Mutating a nanobody against a Bradyrhizobium response regulator

The target is a response regulator transcription factor from Bradyrhizobium liaoningense, possibly a single domain of it.

Target sequence: MAAGRVAICPEISEAIARSRLQDDASVIDTLSPREFEILRMLLDGRSAEEIAAAFNLSPKTVSNYHYAIKSKLGVSSDVELVLFGLRSSLIALVEERKH

Starting nanobody, numbered sequentially along the chain: DVQLVESGGGLVQAGGSLRVSCAASGRTFSNYIMGWFRQAPGKEREFVAAITLFGLSTYYADSVKGRFTISRDSAKNTVYLQMNSLKPEDTAVYYCAAMRPPFDPGRLGPEEFDYWGQGTQVTVSS

Folding the sequences together gives this model.
């Protein structure tokens, strides 16, 4: 018997994963529709200038959205924002063409 | 339903180092900002350090900058506070804390934190 080792069974692993997904979904649901649209563009690698142009917004307004999105997701940098997008499956590192 | 448990406190001489740890149980704190606070006898609980959910941004009280380092290990669901160049003024009960978003780095008072540990005593002798 492997005494003293903690074995992670599938049920515990699934419960941990479900808790994380529920937390991420809950946080994402606090975003307004416009905030979510801007989040999608940020995660697609669009610049603040591209976002401003796409929505006919001022640079200050885009800056305010950018700050509000990071605040609501619990991050304070763009690197963390991308990491959140990857963890929550809003983006993927590798895409394959669908067919 | 979630618990924060601090460990690693103790007695240390001035100029020494100590590392305190905070283990979270019950669920992961993957969406939480983690922090350390301290309370000396007869004083209010004060902010020491905070770290964002991916560990890439850290914040410190002026009194500990350059001496203390907060870090986290998401695989172990654990937060650390490395305390170097300790002074008698650092003597306190150290509390681990967690907060849910939204996050504002300009507002890191104890009222912003939802979950608290029971604390670990750190004593720095002169």

All structures and effects on binding described here are computed predictions, not measurements.

Mutant 1. What does R27P/T28R in CDR1 do to the starting design, our first reference (the best design so far)? Result: The pair is predicted to be neutral, so the reference stays. The binder's Arg27 has a hydrogen bond to target Ser19 and a salt bridge with target Asp23, whereas Pro27 makes no lasting contact. Binder Asn31 also loses its hydrogen bond to target Arg87. Arg28, however, rests against Asp23, which Thr28 only grazes, and may compensate by keeping a positive charge near that acid.

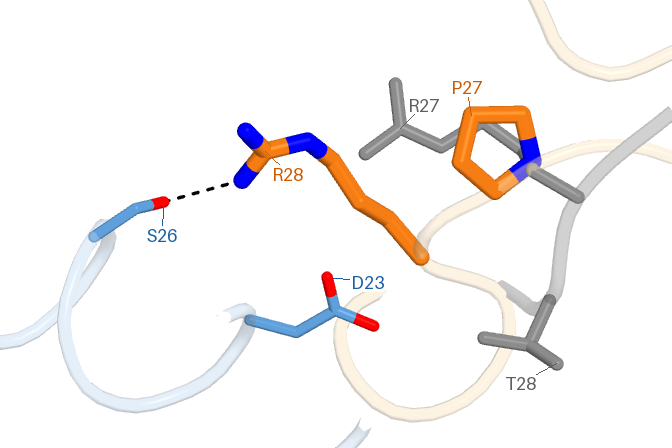
R27P/T28R near target Asp23 and Ser26, with the old binder overlaid on the new pose, old side chains in gray, new ones in orange and target residues in blue. Dashes in these pictures mark polar contacts in a single prediction; the discussion ignores those that don't recur across predictions.

Mutant 2. How does S57T in CDR2 compare? Result: Predicted affinity holds level, and the mutation is not kept. Serine and threonine both hydrogen-bond to Ser76 in a target loop. The shared hydroxyl seems to do the work, with the extra methyl adding little.

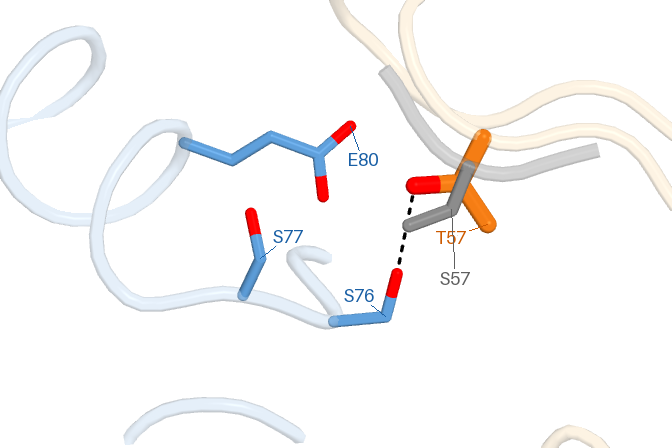
S57T beside target Ser76, Ser77 and Glu80.

Mutant 3. What happens with N31T/L53I, spanning CDR1 and CDR2? Result: The modelled interface improves, and this mutant becomes the reference. Asn31 hydrogen-bonds to target Asp24, Arg87 and the backbone of Asp23; Thr31 instead nestles against Asp23, Asp24 and Val27. Leu53 meets only target Gly74, while Ile53 also reaches the hydrophobic Val75 and Phe84. Binder Thr28 and Pro101 gain contact with target Arg20 and Lys72, respectively. Closer packing could explain the gain, but neither mutation can be credited alone.

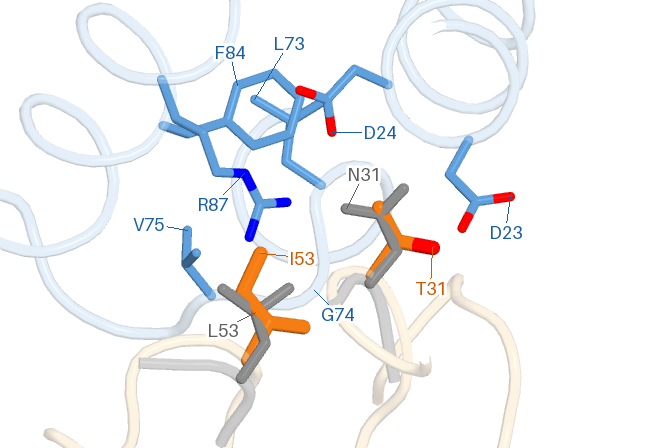
N31T/L53I with target Asp23, Asp24, Gly74, Val75, Phe84 and Arg87.

Mutant 4. What is the effect of I33E in CDR1? Result: It is predicted to be strongly deleterious, and Ile33 is retained. The isoleucine lies against target Gly74, but the glutamate mutant cannot be placed on the target reliably. Glycine offers no side chain to pair with a charge, so the cost may come from burying a carboxylate where a hydrocarbon sits.

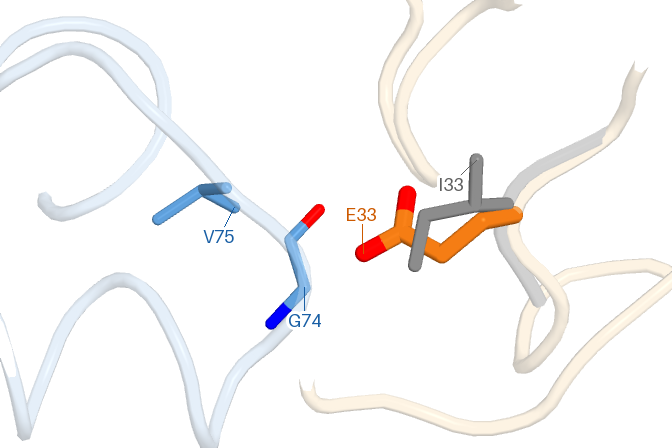
I33E overlaid on the reference pose, near target Gly74 and Val75.

Mutant 5. How does the binder respond to G55T in CDR2? Result: Predicted affinity falls sharply, so the reference is unchanged. Gly55 just brushes target Glu80, and with threonine no dependable binding arrangement emerges. A side chain may crowd the target here, or the loop may need a backbone shape that only glycine adopts easily.

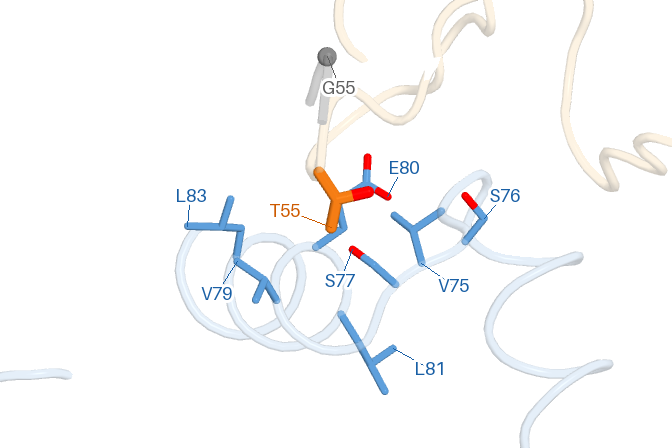
G55T overlaid on the reference pose, near target Ser76, Val79, Glu80 and Leu83.

Mutant 6. What follows from F103T in CDR3? Result: The modelled interface deteriorates severely, and Phe103 stays. In the reference, this residue hydrogen-bonds through its backbone to target Ser71; the mutant's position on the target is uncertain. Threonine has the same backbone groups, so those bonds alone do not explain the loss. The aromatic ring may help hold the loop in place.

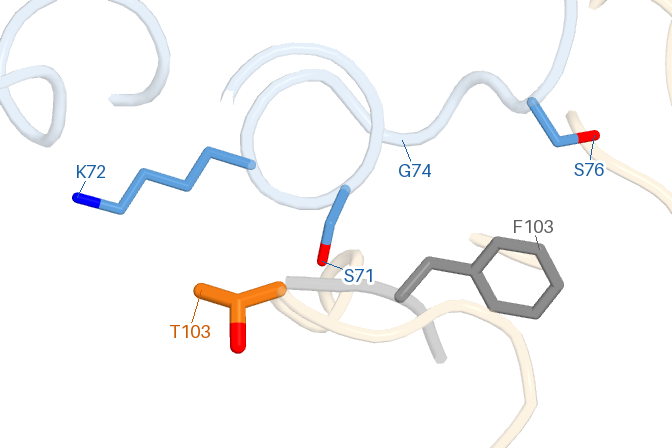
F103T overlaid on the reference pose, near target Ser71, Lys72, Gly74 and Ser76.

Mutant 7. What does F54W in CDR2 do? Result: It is predicted to diminish binding greatly and is dropped. Phe54 sits among target Val75, Glu80, Leu83, Phe84 and Arg87, a mostly helical patch with a hydrophobic center. Tryptophan gives no trustworthy model of the complex, perhaps because its larger ring system does not fit.

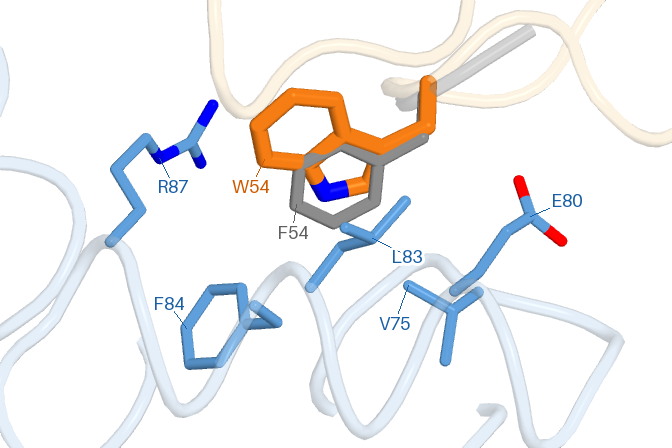
F54W among target Val75, Glu80, Leu83, Phe84 and Arg87.

Mutant 8. How does T52S in CDR2 fare? Result: The mutation is predicted to be neutral and is not carried forward. Ser52 keeps the threonine's hydrogen bond to target Glu80. Elsewhere, gains and losses appear to cancel: binder Leu56 adds a backbone hydrogen bond to Glu80 and Phe103 settles against target Gly74 and Ser76, while binder Ile53 and Pro102 withdraw from target Phe84 and Lys72, respectively.

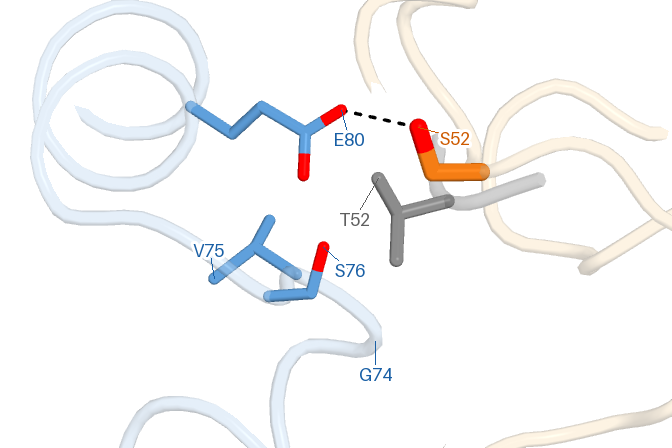
T52S with target Gly74, Val75, Ser76 and Glu80.

Mutant 9. What about G55L in CDR2? Result: Predicted affinity falls steeply, and glycine remains. Its light touch on target Glu80 gives way to a complex that cannot be modelled with confidence. A small polar side chain and a larger hydrophobic one now give the same outcome, suggesting that space or backbone geometry matters more here than polarity.

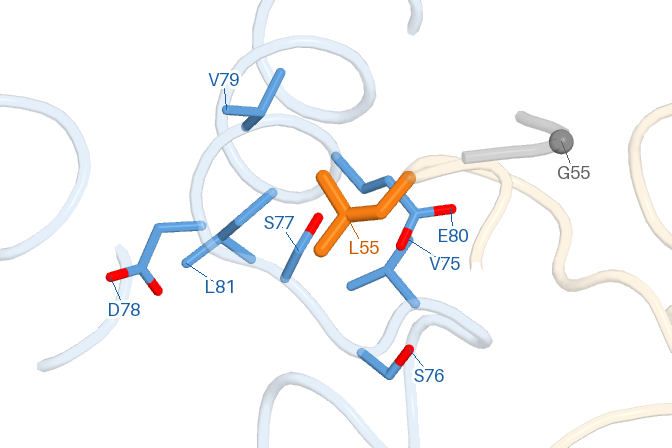
G55L overlaid on the reference pose, near target Ser76, Ser77, Val79 and Glu80.

Mutant 10. What comes of T28S in CDR1? Result: It is predicted to boost binding and joins the reference. Thr28 leans on target Ser19 and Arg20; Ser28 stays against Arg20 and forms a backbone hydrogen bond to Ser19. Binder Arg27 now packs against Ser19, and binder Thr31 gains hydrogen bonds to target Asp24 and Arg87. Removing the methyl may let CDR1 seat more snugly along the target helix.

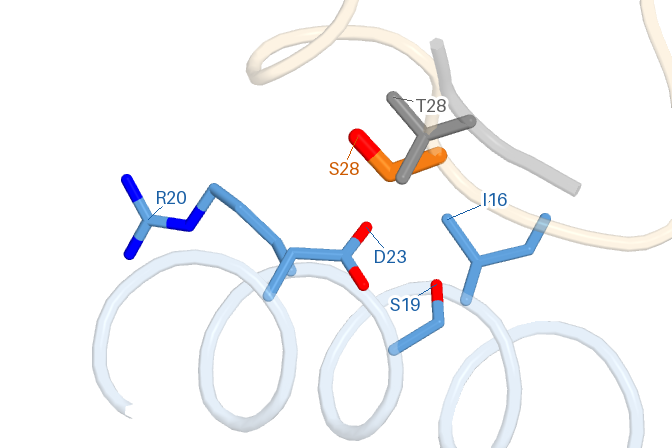
T28S beside target Ile16, Ser19, Arg20 and Asp23.

Mutant 11. What is the outcome of Y32H in CDR1? Result: The modelled interface is about as good as before, and Tyr32 is kept. The tyrosine only skims target Asp23, and histidine has no persistent contact, suggesting a peripheral position. Binder Arg27 and Ser28 lose contacts with target Ser19, and Ser28 also leaves target Arg20, yet at no evident cost.

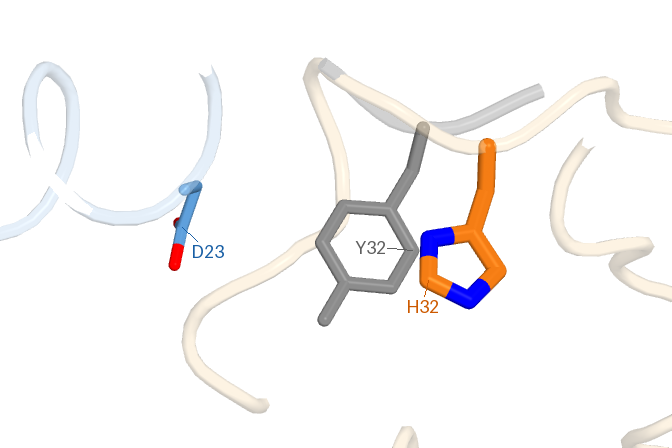
Y32H near target Asp23.

Mutant 12. How does M99K in CDR3 perform? Result: Predicted affinity rises, making this the new reference. Neither methionine nor lysine touches the target consistently. The new contacts lie elsewhere: binder Ser30 meets target Arg20, and binder Phe103 rests on target Gly74 and Ser76. An indirect effect on loop shape is possible, but the contacts do not establish the cause.

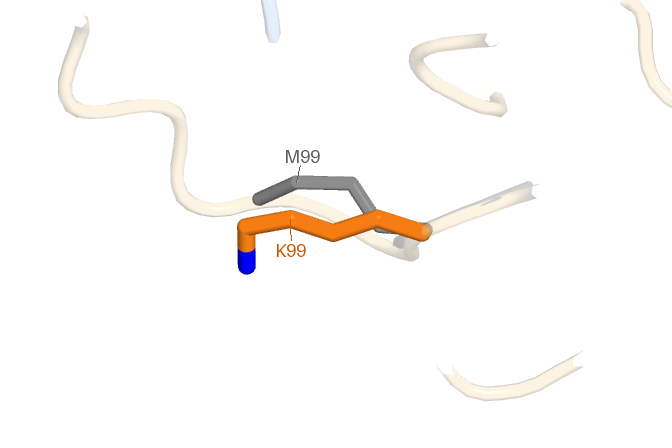
M99K, with no target residue close enough to be drawn.

Mutant 13. What happens with F54L in CDR2? Result: It is predicted to be deleterious, so Phe54 stays. Leucine still meets target Glu80, Leu83, Phe84 and Arg87 but misses Val75, and probably underfills the patch that tryptophan may overfill. Binder Arg27 also loses its salt bridge with target Asp23. New hydrogen bonds from binder Ser28 to Asp23 and from binder Asp104 to target Tyr67 apparently do not make up the difference.

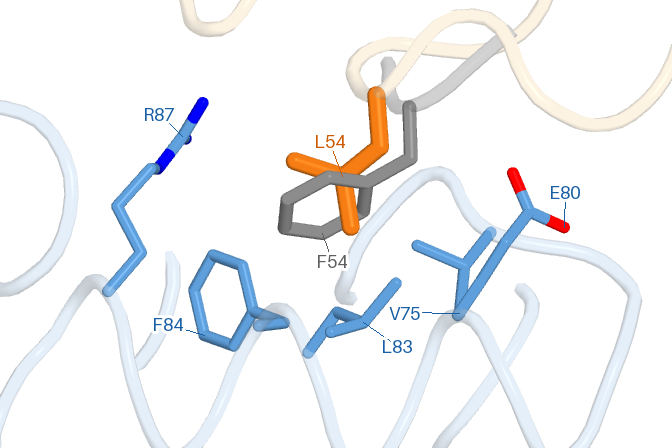
F54L among target Val75, Glu80, Leu83, Phe84 and Arg87.

Mutant 14. What does P102G do in CDR3? Result: The modelled interface deteriorates markedly, and proline is retained. Both residues only graze target Ser71 and Lys72, so direct contact explains little. Farther away, binder Thr31 trades its hydrogen bonds to target Asp24 and Arg87 for one to Asp23, and binder Ile53 loses target Phe84. Replacing rigid proline with flexible glycine may loosen CDR3 and shift the whole binder.

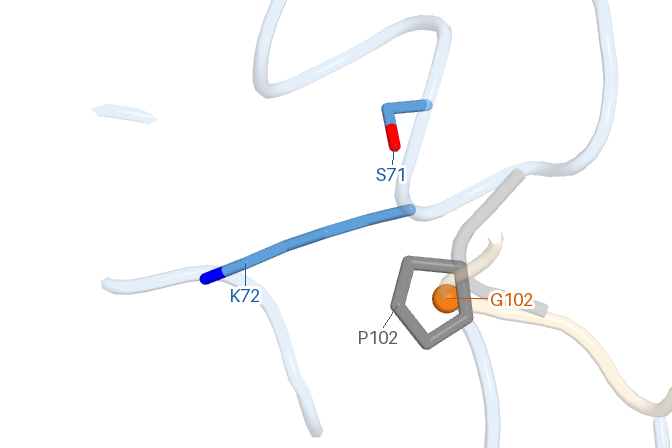
P102G near target Ser71 and Lys72.

Mutant 15. How does I53H in CDR2 compare? Result: Predicted affinity falls, leaving the reference as it is. Ile53 has a backbone hydrogen bond with target Gly74 and packs against Gly74, Val75 and Phe84. Histidine hydrogen-bonds to the target backbone at Leu73 and Gly74 but gives up Val75 and Phe84, while binder Thr31 loses its bonds to target Asp24 and Arg87. Polar bonding seems a poor substitute for hydrophobic fit here.

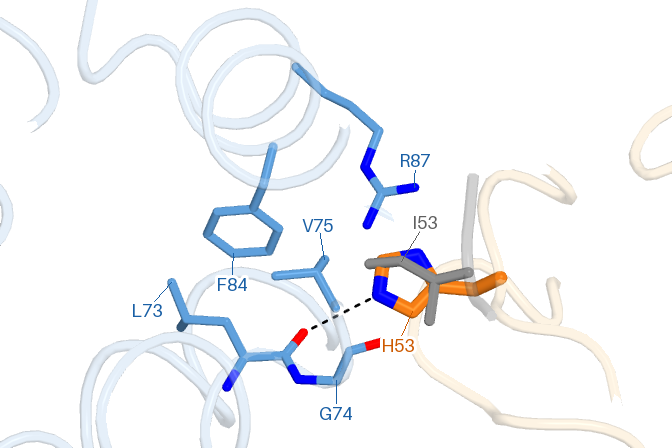
I53H with target Leu73, Gly74, Val75, Phe84 and Arg87.

Mutant 16. What is the combined effect of F54M/R100E, in CDR2 and CDR3? Result: The pair is predicted to diminish binding, and neither mutation is kept. Like leucine, Met54 retains most of the phenylalanine's contacts but misses target Val75. Arg100 forms a salt bridge with target Asp23 and a hydrogen bond to target Ser26; Glu100 holds neither, and its negative charge may be repelled by Asp23. Either mutation, or both, could be responsible.

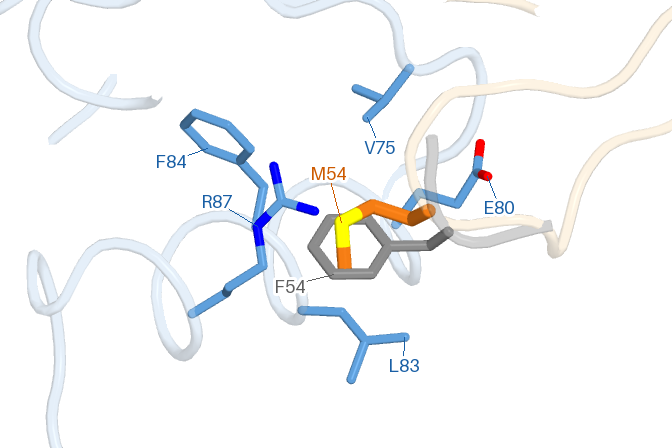
F54M, from the F54M/R100E pair, among target Val75, Glu80, Leu83, Phe84 and Arg87.

Mutant 17. What follows from R27K in CDR1? Result: The modelled interface deteriorates, so Arg27 remains. Lysine preserves the salt bridge with target Asp23 but not the packing against target Ser19. Binder Ser28 loses its backbone hydrogen bond to Ser19, and binder Thr31 bonds to Asp23 instead of target Asp24 and Arg87. Charge alone seems insufficient; arginine's broad, flat tip may help position the loop.

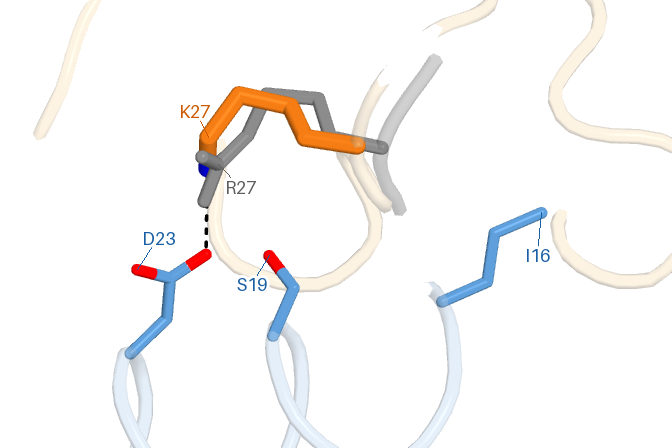
R27K beside target Ile16, Ser19 and Asp23.

Mutant 18. What happens when S28T/I53L restores the starting residues at these CDR1 and CDR2 positions? Result: Predicted affinity falls a long way, and the reference stands. Thr28 touches target Ser19 and Arg20 but lacks the serine's contact with Ile16 and backbone bond to Ser19. Leu53 keeps its packing against target Gly74 but loses the backbone bond there, along with Val75 and Phe84. Binder Thr31 again loses its bonds to target Asp24 and Arg87. Mutant 10 suggests that position 28 contributes, while the share of position 53 is unresolved.

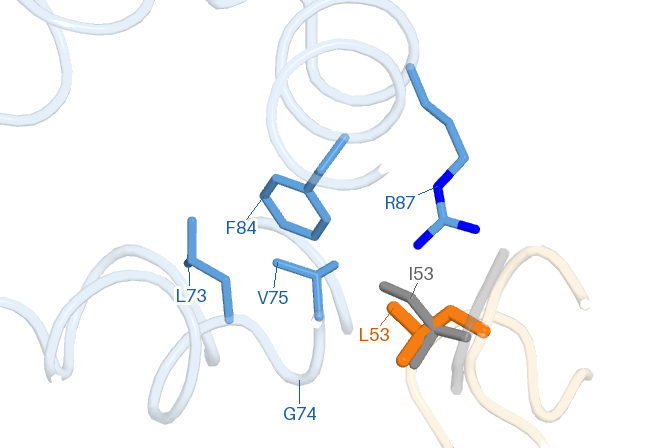
I53L, from the S28T/I53L pair, with target Leu73, Gly74, Val75, Phe84 and Arg87.

Mutant 19. What does R27W in CDR1 do? Result: It is predicted to be highly deleterious and is not adopted. Tryptophan keeps neither the arginine's salt bridge with target Asp23 nor its contact with Ser19, and binder Ser28 comes away from target Ile16, Ser19 and Arg20. The bulky, uncharged ring may unseat this part of CDR1. Proline is tolerated here in mutant 1, but in an earlier background and with an arginine introduced next door.

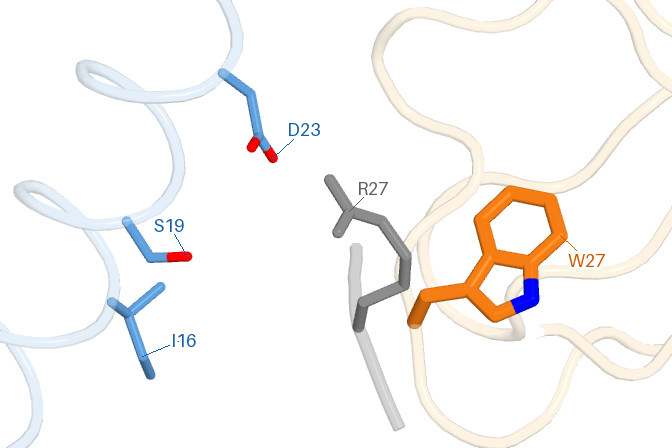
R27W near target Ile16, Ser19 and Asp23.

The best design overall is mutant 12, carrying T28S/N31T/L53I/M99K. It is predicted to bind far better than the starting nanobody, though its modelled interface is only moderately certain.

Final sequence: DVQLVESGGGLVQAGGSLRVSCAASGRSFSTYIMGWFRQAPGKEREFVAAITIFGLSTYYADSVKGRFTISRDSAKNTVYLQMNSLKPEDTAVYYCAAKRPPFDPGRLGPEEFDYWGQGTQVTVSS

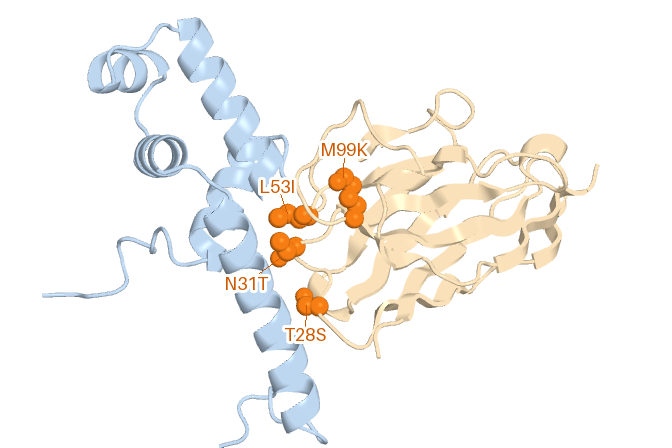
The whole final complex, with the target in pale blue, the binder in pale orange and the side chains changed by T28S/N31T/L53I/M99K as orange spheres.

For this target, the predictions favor a closely fitted hydrophobic center in CDR2. Binder Phe54 spans the target patch of Val75, Leu83 and Phe84, where both larger and slimmer replacements fare worse, and Ile53 links target Gly74 to Val75 and Phe84. Beside them, Gly55 seems to need to stay glycine. Serine or threonine serves at binder positions 52 and 57, whose hydroxyls bond to target Glu80 and Ser76.

Along the target surface from Ile16 to Val27, the predictions favor positive charge near Asp23, supplied by binder Arg27 and Arg100, though the latter is never tested alone. They also favor small polar residues: Ser28 against target Ser19 and Arg20, and probably Thr31 bonding to target Asp24 and Arg87. In CDR3, Pro102 and Phe103 appear to hold the loop against the target from Ser71 to Ser76, and Lys99 is preferred without lasting contact of its own.

The predictions argue against an acid at binder position 33, histidine at 53, tryptophan at 27 or 54, lysine at 27, a side chain at 55, and loss of either the rigid proline at 102 or the aromatic ring at 103.